# Reading an antibody interface with a DUF2442 protein

The starting design is an antibody Fv whose heavy chain (HC) and light chain (LC) meet a largely helical patch on a DUF2442 domain-containing protein from Geobacteraceae. Every structure and outcome here is a prediction, and no binding has been measured.

Target sequence: MYWDVISATVTNHLEFSVTFADGLSGRVKLLPTHLHGVFAPLGDPDMFNRLQVSDGFVSWPGNIDLAPDAMYEAIRRDGEWLLD

Starting design: VH: QVQLQESGPELVKPGASVKISCKASGYTSTSYFMSWVKQSNGKSLEWIGIIYIDGDYINYNQKFKGKATLTVDQASSTAYMQLNSLTSEDSAVYYCVRIDIDYFYFDYWGQGTTLTVSS VL: DIVLTQSPSSIYASLGERVTLTCKASQDIGNQVNWFQQKPGKSPKTLIYRASNLADGVPSRFSGGGSGQDYSLTISSLEFEDIGIYYCLQTLTTPKTFGGGTRLEIK

Co-folded model of the target and the binder:
């Protein structure tokens, strides 16, 4: 799919840059209000820095992941995705 | 204003266990980690671990696994650390510390709990 | 484990003097550095987070800097209340680790 993530790189705590299969790129930032439930471990840099790309989406250990199609649309529209 | 109130000093015998409490008040945010730090000889500092305030994430320093157990009672905003099988090497001041979730830094420190293990 | 080496171990300085403390990490820690002050008989007080950001309520005479493996804390004009021990802390990796401290005294 054109919204498949092909690379992602941590740029700051709770922030990473991403590139999609069609060449679109942008910034993703997890806001503190997003860090609850399954996402709470990402508040620890030791966990957040284990960001990886698998099968067209970003993920972290413990089955923590983000939907690539939603990420693509936010970045296409706004140049970035701020997760609230 | 934010305050972390630890339980009072403890004098215990070798082999016993102790549970130190840390009650948080004055917070405007409900999303934070609580951390525990050991200070030996009034100088040497060691990180013990962190726990998220809802109890669903705990990360220990390997050196303290089996020695320390971190828990939390979210309803009372109280974090706990249990130390098991105490020896004289566990005699120290123990601090609880709030970790700011946005920038992940040690934000506010408790007053410290002095633990003395003597025979 | 990431080792933080603080230098000097002690500083004797005059009131009003500019003082710089250093913290060297055994590897790049990505600006995940805190600085805190501990006055005699007191609990620590955090001064700086993320290497260069001033914590709430900390006097503007304190500043932090550096990157990679090399970090510093500066007091632009030393005051009597600044006596104490200063520690750096890295929060990037588990276990989180502290420096050995720098003791600051006034001559």
């Amino acid at each position: 799919m054109y919204w498949d993530v092909i690379s992602a790189t941590v740029t700051n705590h709770l922030e990473f840059s991403v590139t999609f299969a069609d060449g679109l790129s942008g910034r993703v930032k997890l806001l503190p209000t997003h860090l609850h439930g399954v996402f709470a471990p990402l508040g620890d840099p030791d966990m957040f820095n284990r960001l990886q790309v698998s099968d067209g989406f970003v993920s972290w250990p413990g089955n923590i992941d983000l939907a690539p199609d939603a990420m693509y649309e936010a970045i296409r529209r706004d140049g970035e995705w701020l997760l609230d | 204003q934010v305050q972390l109130q630890e339980s009072g000093p403890e004098l215990v015998k070798p082999g016993a266990s102790v549970k130190i409490s840390c009650k948080a008040s004055g917070y405007t945010s409900t999303s934070y980690f609580m951390s525990w730090v050991k200070q030996s000889n009034g100088k040497s500092l060691e990180w013990i671990g962190i726990i998220y305030i809802d109890g669903d994430y705990i990360n220990y320093n390997q050196k303290f696994k089996g020695k320390a157990t971190l828990t939390v009672d979210q309803a009372s905003s109280t974090a706990y650390m249990q130390l098991n099988s105490l020896t004289s090497e566990d005699s120290a001041v123990y601090y609880c510390v709030r970790i700011d979730i946005d920038y992940f830094y040690f934000d506010y420190w408790g007053q410290g709990t002095t633990l003395t293990v003597s025979s | 484990d990431i080792v933080l080496t603080q230098s000097p171990s002690s500083i004797y300085a005059s009131l009003g003097e500019r003082v710089t403390l250093t913290c060297k990490a055994s590897q790049d820690i990505g600006n995940q550095v805190n600085w805190f002050q501990q006055k005699p008989g007191k609990s620590p007080k955090t001064l700086i987070y993320r290497a260069s950001n001033l914590a709430d309520g900390v006097p503007s005479r304190f500043s932090g800097g550096g990157s990679g493996q090399d970090y510093s804390l500066t007091i632009s004009s030393l005051e009597f209340e600044d006596i104490g021990i200063y520690y750096c802390l890295q929060t990037l990796t588990t276990p989180k680790t502290f420096g050995g401290g720098t003791r600051l005294e006034i001559k």

Antibody residues carry HC or LC and are numbered sequentially along each chain; all other residues are the target's.

Target Asp44 forms a salt bridge with LC Lys96 and hydrogen bonds with HC Tyr57 and HC Asn59. Nearby, Asp46 hydrogen-bonds to LC Leu92 and LC Thr94. HC Phe33 rests on Gly43, HC Phe104 covers Gly43 through Pro45, and other HC residues reach Pro32, Leu35 and Ala40. Each trial mutates the baseline, meaning the best design so far.

## Trial 1: LC T94N

LC Thr94, in CDR-L3, hydrogen-bonds to target Asp46. What happens when an amide replaces its hydroxyl?

Result: The mutant scores above the starting design and becomes the baseline. LC Asn94 keeps a hydrogen bond to Asp46, adds another through its own backbone and packs against that residue. This closer engagement probably outweighs the lost contacts of HC Ile50 and HC Asn59 with Asp44.

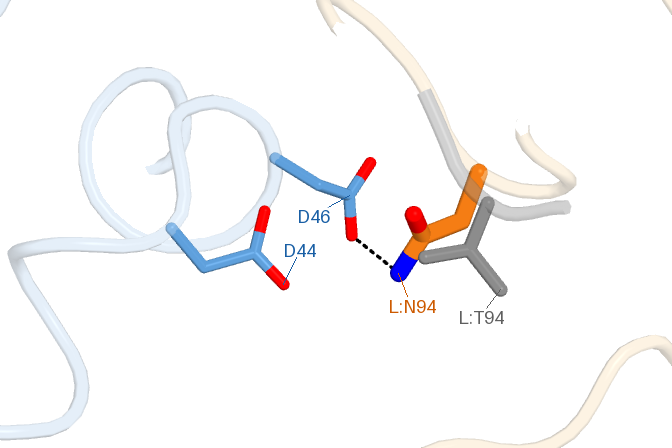
LC T94N near Asp44 and Asp46, with the old side chain gray, the new one orange and target residues blue. Each close-up shows one of several predicted models, with close polar atoms joined by dashes; the text follows the consensus of the predictions, so the two can differ.

## Trial 2: HC Y52V

In the baseline, HC Tyr52 of CDR-H2 packs against target Ala40. How does a short, branched side chain compare?

Result: The two score about level, so the baseline stands. HC Val52 only grazes Ala40, suggesting that the ring's contact adds little overall.

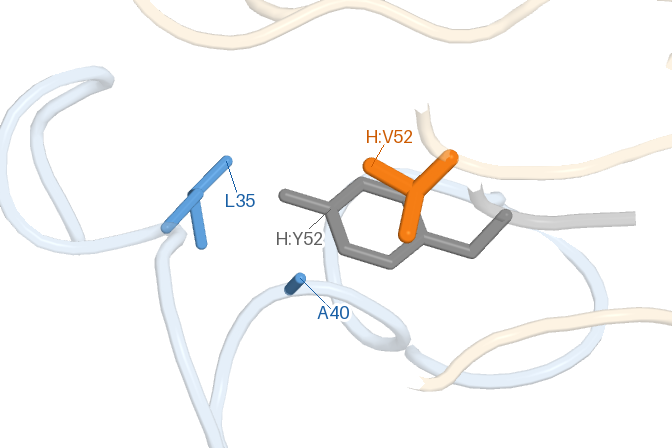
HC Y52V with target Leu35 and Ala40.

## Trial 3: LC Q32Y

LC Gln32, in CDR-L1, just brushes target His13 and Pro45. What does an aromatic ring do here?

Result: Tyrosine scores above the baseline and is carried forward. It packs against both residues and hydrogen-bonds to His13, which also gains a bond from the HC Asp102 backbone. Aromatic faces stack well with histidine and proline rings, the likely source of the gain.

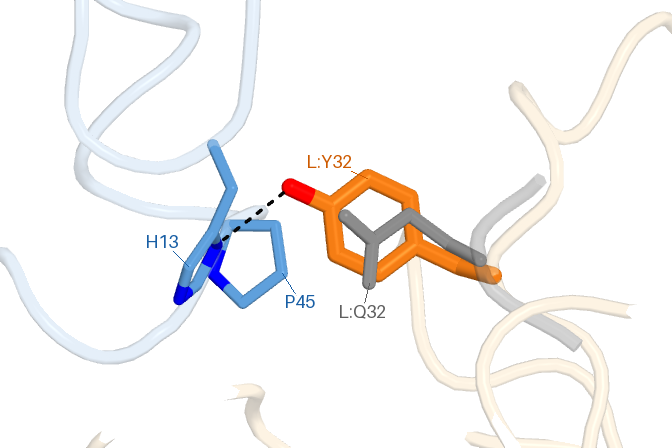
LC Q32Y with target His13 and Pro45.

## Trial 4: LC Y32G

LC Tyr32 now lies against target His13 and Pro45 and hydrogen-bonds to the histidine. What follows from removing its side chain?

Result: Glycine scores below the baseline and is dropped. It makes no lasting target contact, and the HC Asp102 bond to His13 disappears too. New contacts from HC Asp56 to Gly37 and HC Ile101 to Pro32 apparently cannot replace the ring's packing.

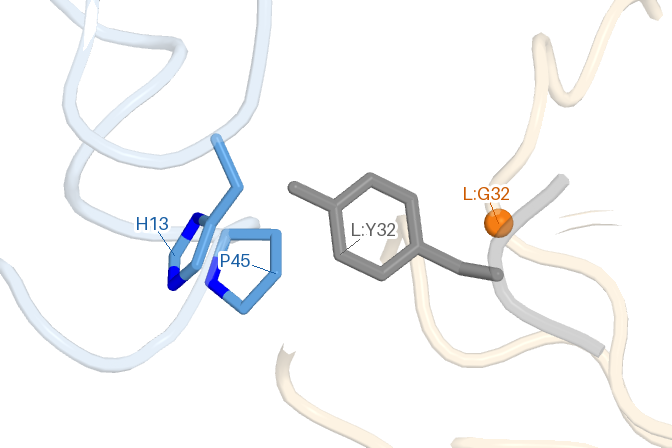
LC Y32G beside target His13 and Pro45.

## Trial 5: LC K96W

LC Lys96, in CDR-L3, forms a salt bridge with target Asp44. How does a large, neutral ring fare in its place?

Result: This design scores far below the baseline and is rejected. LC Trp96 hardly reaches Asp44, HC Phe104 stops packing on that residue, and LC Asn94 loses both bonds to Asp46. HC Phe33, HC Ile50 and HC Asn59 pick up Asp44 contacts, but none supplies a positive charge. Both lost charge and added bulk may be responsible.

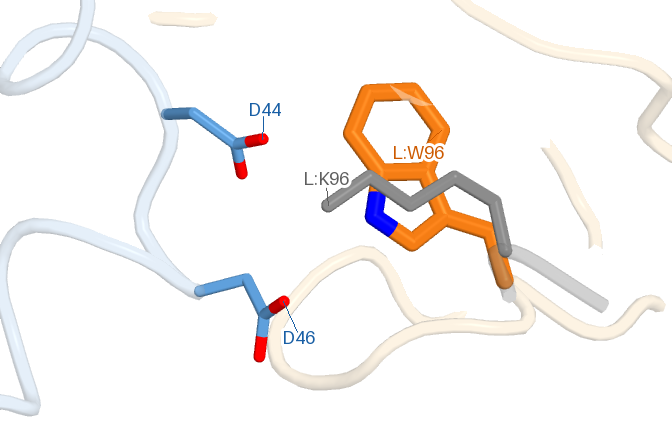
LC K96W with target Asp44 and Asp46.

## Trial 6: HC Y57P

HC Tyr57, in CDR-H2, packs on target Pro41, Asp44 and Met47 and hydrogen-bonds to Asp44. What is the effect of proline?

Result: There is little change, and tyrosine stays. HC Pro57 touches only Pro41. However, HC Tyr52 leaves Ala40 to pack on Pro41 and bond to Asp44, while HC Phe33 picks up Ala40. The neighbors seem to cover for the missing ring.

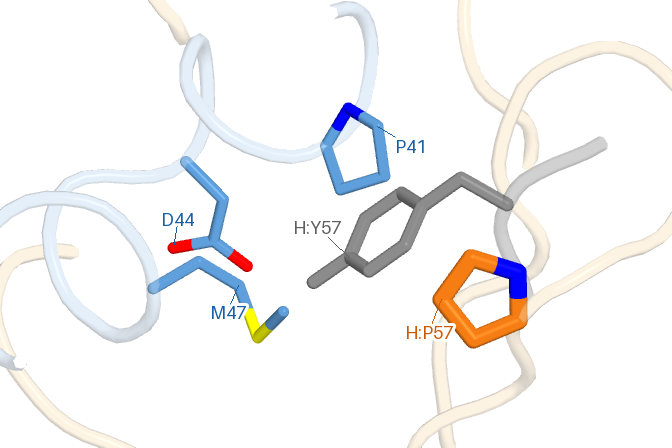
HC Y57P with target Pro41, Asp44 and Met47.

## Trial 7: HC D102E

HC Asp102, in CDR-H3, packs on target Pro32 and bonds to His13 through its backbone. Does a longer acid make a difference?

Result: Glutamate scores on a par with aspartate and is not adopted. It keeps the Pro32 contact but loses the His13 bond, while LC Arg50 gains a hydrogen bond to Asn12. These changes may roughly cancel.

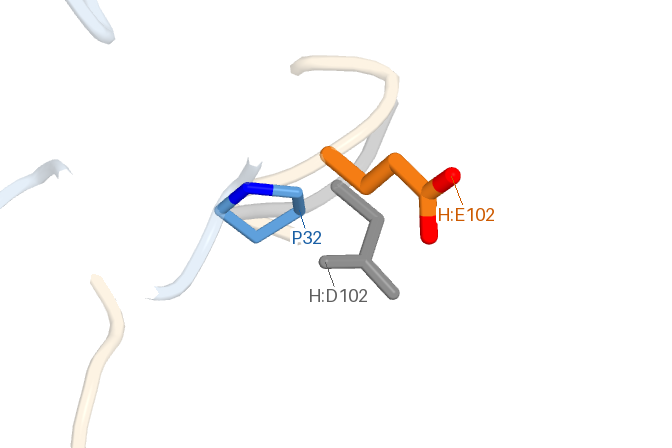
HC D102E with target Pro32.

## Trial 8: HC Y52S

HC Tyr52 still rests against target Ala40. What happens with a small, polar serine?

Result: Scoring above the baseline, this design replaces it. HC Ser52 scarcely touches Ala40, but its neighbors engage: HC Asp54 bonds to the Gly37 backbone, HC Asp56 packs on Gly37 and HC Tyr57 takes up Ala40. HC Ile101 loses Leu35, and the His13 bonds from HC Asp102 and LC Tyr32 vanish.

Valine also removed the ring but brought no gain, so serine's smaller size or polarity may be what lets CDR-H2 settle against the target.

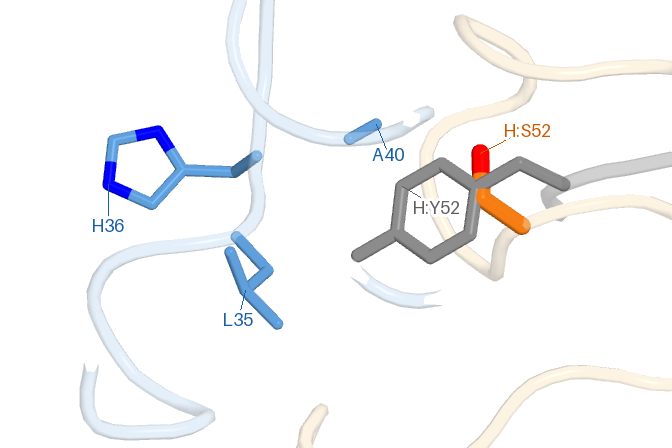
HC Y52S with target Leu35, His36 and Ala40.

## Trial 9: HC S31G

In the new baseline, HC Ser31 of CDR-H1 packs against target Pro32. How does glycine compare?

Result: Neither comes out ahead, and serine remains. HC Gly31 makes only a glancing contact with Pro32. HC Ile101 trades Pro32 for Gly43, and HC Thr30 reaches Thr33, so small contacts here appear interchangeable.

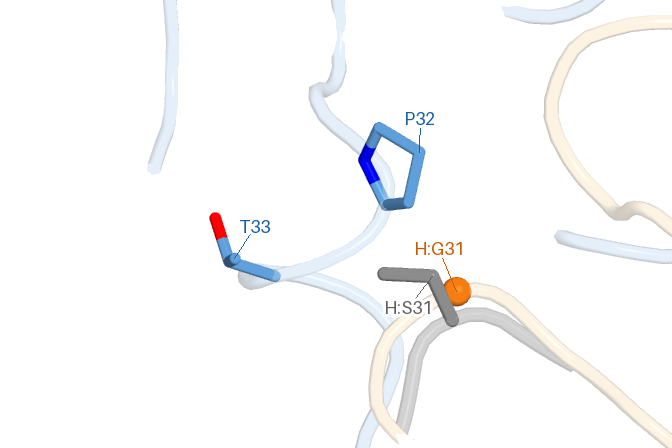
HC S31G with target Pro32 and Thr33.

## Trial 10: HC F33I

HC Phe33, in CDR-H1, lies on target Gly43. What changes when the side chain stays hydrophobic but becomes branched?

Result: Isoleucine scores far below the baseline and is discarded. It has no consistent target contact. Three other links also break: HC Asp54 to Gly37, LC Arg50 to Asn12, and the baseline's salt bridge from HC Asp102 to Lys29. Only the LC Tyr32 bond to His13 returns. Glycine leaves the target backbone exposed, and a flat ring lying on it probably helps seat the whole antibody.

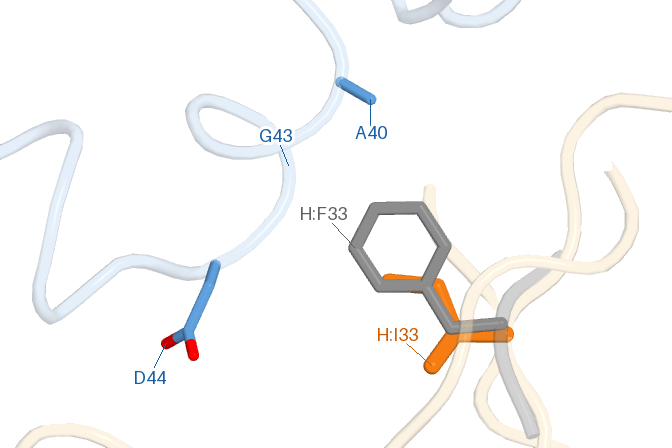
HC F33I with target Ala40, Gly43 and Asp44.

## Trial 11: HC F33Y

HC Phe33 again starts against target Gly43. What does adding a hydroxyl to its ring do?

Result: The mutant scores about the same, so phenylalanine stays. HC Tyr33 packs on Gly43 and Asp44 and hydrogen-bonds to the backbone of Ala40, Gly43 and Asp44. The ring seems to be what counts; the new bonds may only repay the cost of taking polar groups out of water.

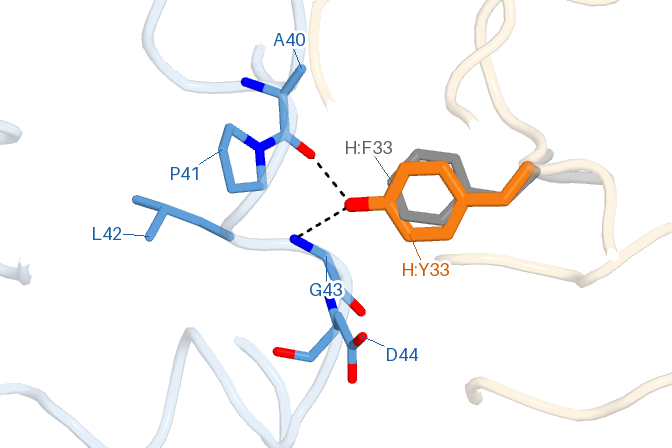
HC F33Y with the target stretch from Ala40 to Asp44.

## Trial 12: HC D102N

HC Asp102 now pairs with target Lys29 and packs on Pro32. How does its neutral counterpart fare?

Result: Asparagine roughly ties with the baseline, which stands. The Pro32 contact survives and the salt bridge does not, suggesting that this charge pair contributes little to predicted binding.

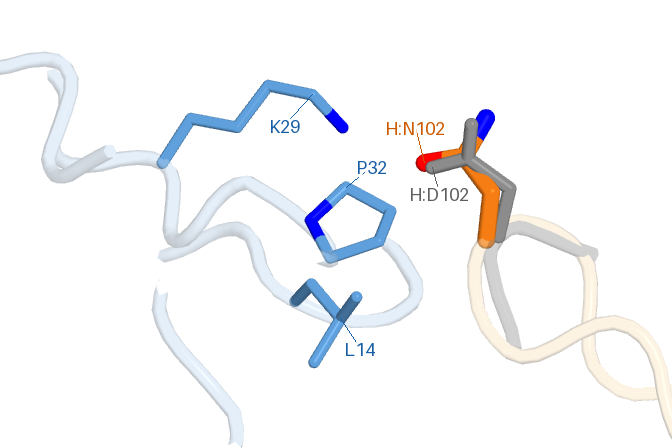
HC D102N with target Leu14, Lys29 and Pro32.

## Trial 13: LC T93K

LC Thr93, in CDR-L3, only skims target Asp46. What comes of placing a positive charge here?

Result: No clear difference emerges, and threonine is retained. LC Lys93 also just skims Asp46 and forms no salt bridge. Being near an acid in the structure is apparently not enough without a suitable approach to it.

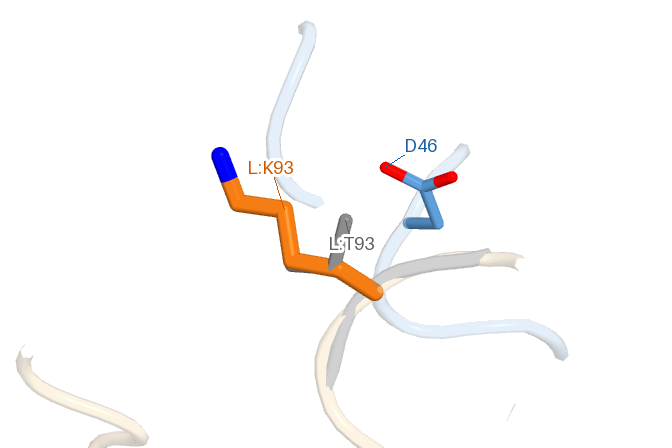
LC T93K with target Asp46.

## Trial 14: LC N94Y

LC Asn94 hydrogen-bonds to target Asp44 and Asp46 and packs on the latter. How does tyrosine, another hydrogen-bond donor, compare?

Result: It scores below asparagine and is set aside. LC Tyr94 loses both bonds and keeps only faint contact with Asp46. Its long, rigid side chain probably cannot place a donor where the compact amide does.

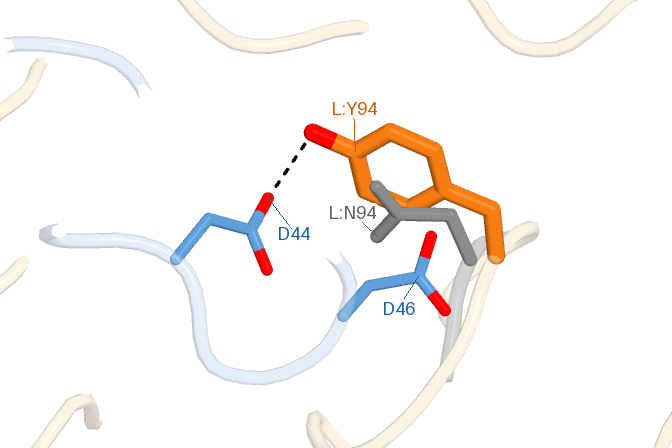
LC N94Y with target Asp44 and Asp46.

## Trial 15: HC D102E

HC Asp102 touches target Pro32 and, unlike in trial 7, forms a salt bridge with Lys29. What does glutamate do in this setting?

Result: Again the scores are about even, and aspartate stays. HC Glu102 keeps the Pro32 contact but misses Lys29 despite its charge. As with asparagine, the salt bridge looks dispensable.

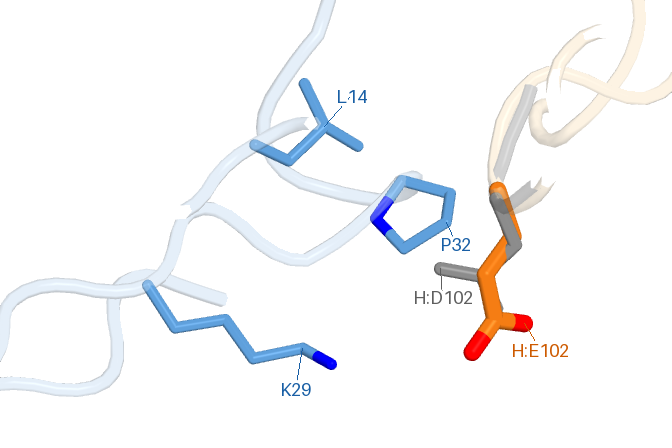
HC D102E with target Leu14, Lys29 and Pro32.

## Trial 16: LC L92M

LC Leu92, in CDR-L3, shares a backbone-to-backbone hydrogen bond with target Asp46. What is the effect of a more flexible side chain?

Result: Methionine scores alongside the baseline and is not kept. The bond persists, and HC Ser31 gains one to the Pro32 backbone. A main-chain contact plausibly cares little which of these side chains is attached.

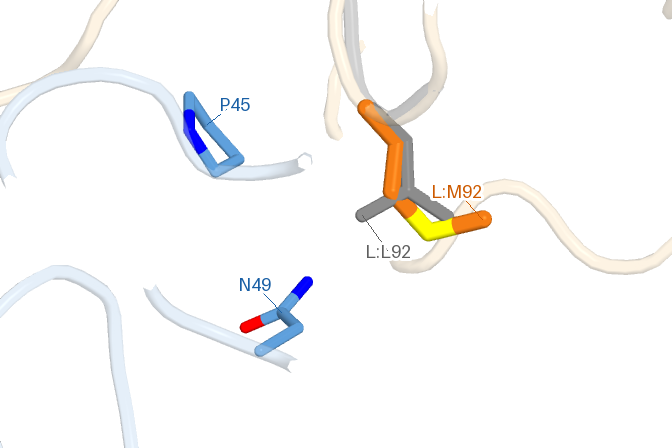
LC L92M with target Pro45 and Asn49.

## Trial 17: LC T93Y

LC Thr93 still has only a marginal contact with target Asp46. How does a large aromatic residue behave here?

Result: The score is essentially unchanged, as is the baseline. LC Tyr93 engages Asp46 no more than threonine or lysine does, so this side chain probably points away from the interface.

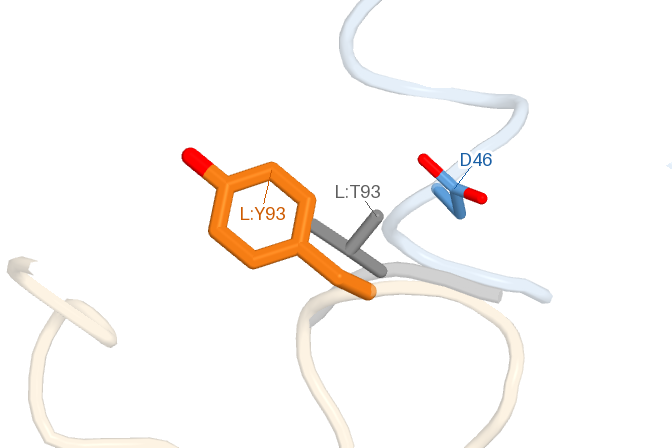
LC T93Y with target Asp46.

## Trial 18: LC Y32F

LC Tyr32 packs on target His13 and Pro45. What happens when its hydroxyl is removed?

Result: Phenylalanine scores level with tyrosine, which remains. Both packing contacts are preserved. Together with the poorer showing of glutamine and glycine, this points to the ring as the useful feature.

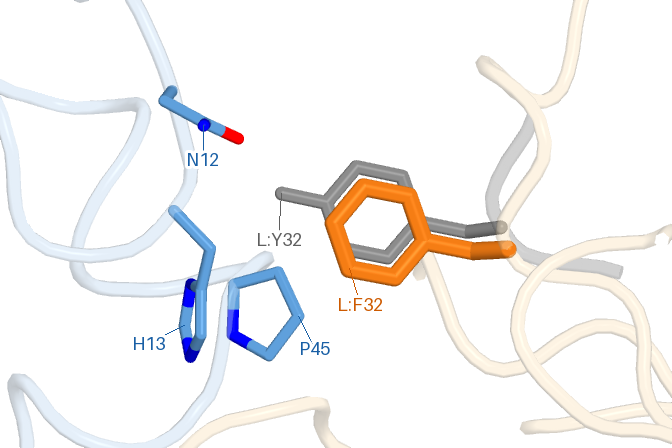
LC Y32F with target Asn12, His13 and Pro45.

## The final design

The best design comes from trial 8 and carries LC T94N, LC Q32Y and HC Y52S. It scores far above the starting design, and its interface is predicted with confidence.

Final design: VH: QVQLQESGPELVKPGASVKISCKASGYTSTSYFMSWVKQSNGKSLEWIGIISIDGDYINYNQKFKGKATLTVDQASSTAYMQLNSLTSEDSAVYYCVRIDIDYFYFDYWGQGTTLTVSS VL: DIVLTQSPSSIYASLGERVTLTCKASQDIGNYVNWFQQKPGKSPKTLIYRASNLADGVPSRFSGGGSGQDYSLTISSLEFEDIGIYYCLQTLTNPKTFGGGTRLEIK

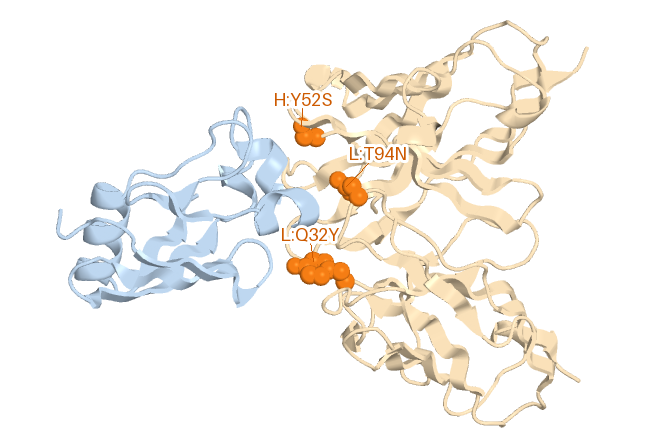
The whole final complex, with the target pale blue, the antibody pale orange and side chains that differ from the start as orange spheres.

## What this target wants

The predictions favor a positive charge at LC 96 to meet target Asp44, and a compact hydrogen-bonding amide at LC 94 to reach Asp44 and Asp46. They also favor aromatic rings at HC 33, over Gly43, and at LC 32, against His13 and Pro45. Phenylalanine and tyrosine do about equally well at both sites.

At HC 52, small, polar serine is preferred, apparently because it lets CDR-H2 engage Gly37 and Ala40. HC 31, HC 102, LC 92 and LC 93 tolerate the substitutions tried without gaining from them. HC 57 tolerates proline too, though that was tested only with HC Tyr52 present to compensate. HC Phe104 spans the center of the site but was never varied.

The predictions argue against bulky aromatics at LC 94 or LC 96 and against giving up the ring at HC 33 or LC 32. The steepest predicted losses come from replacing the lysine that pairs with Asp44 and the ring that lies on Gly43.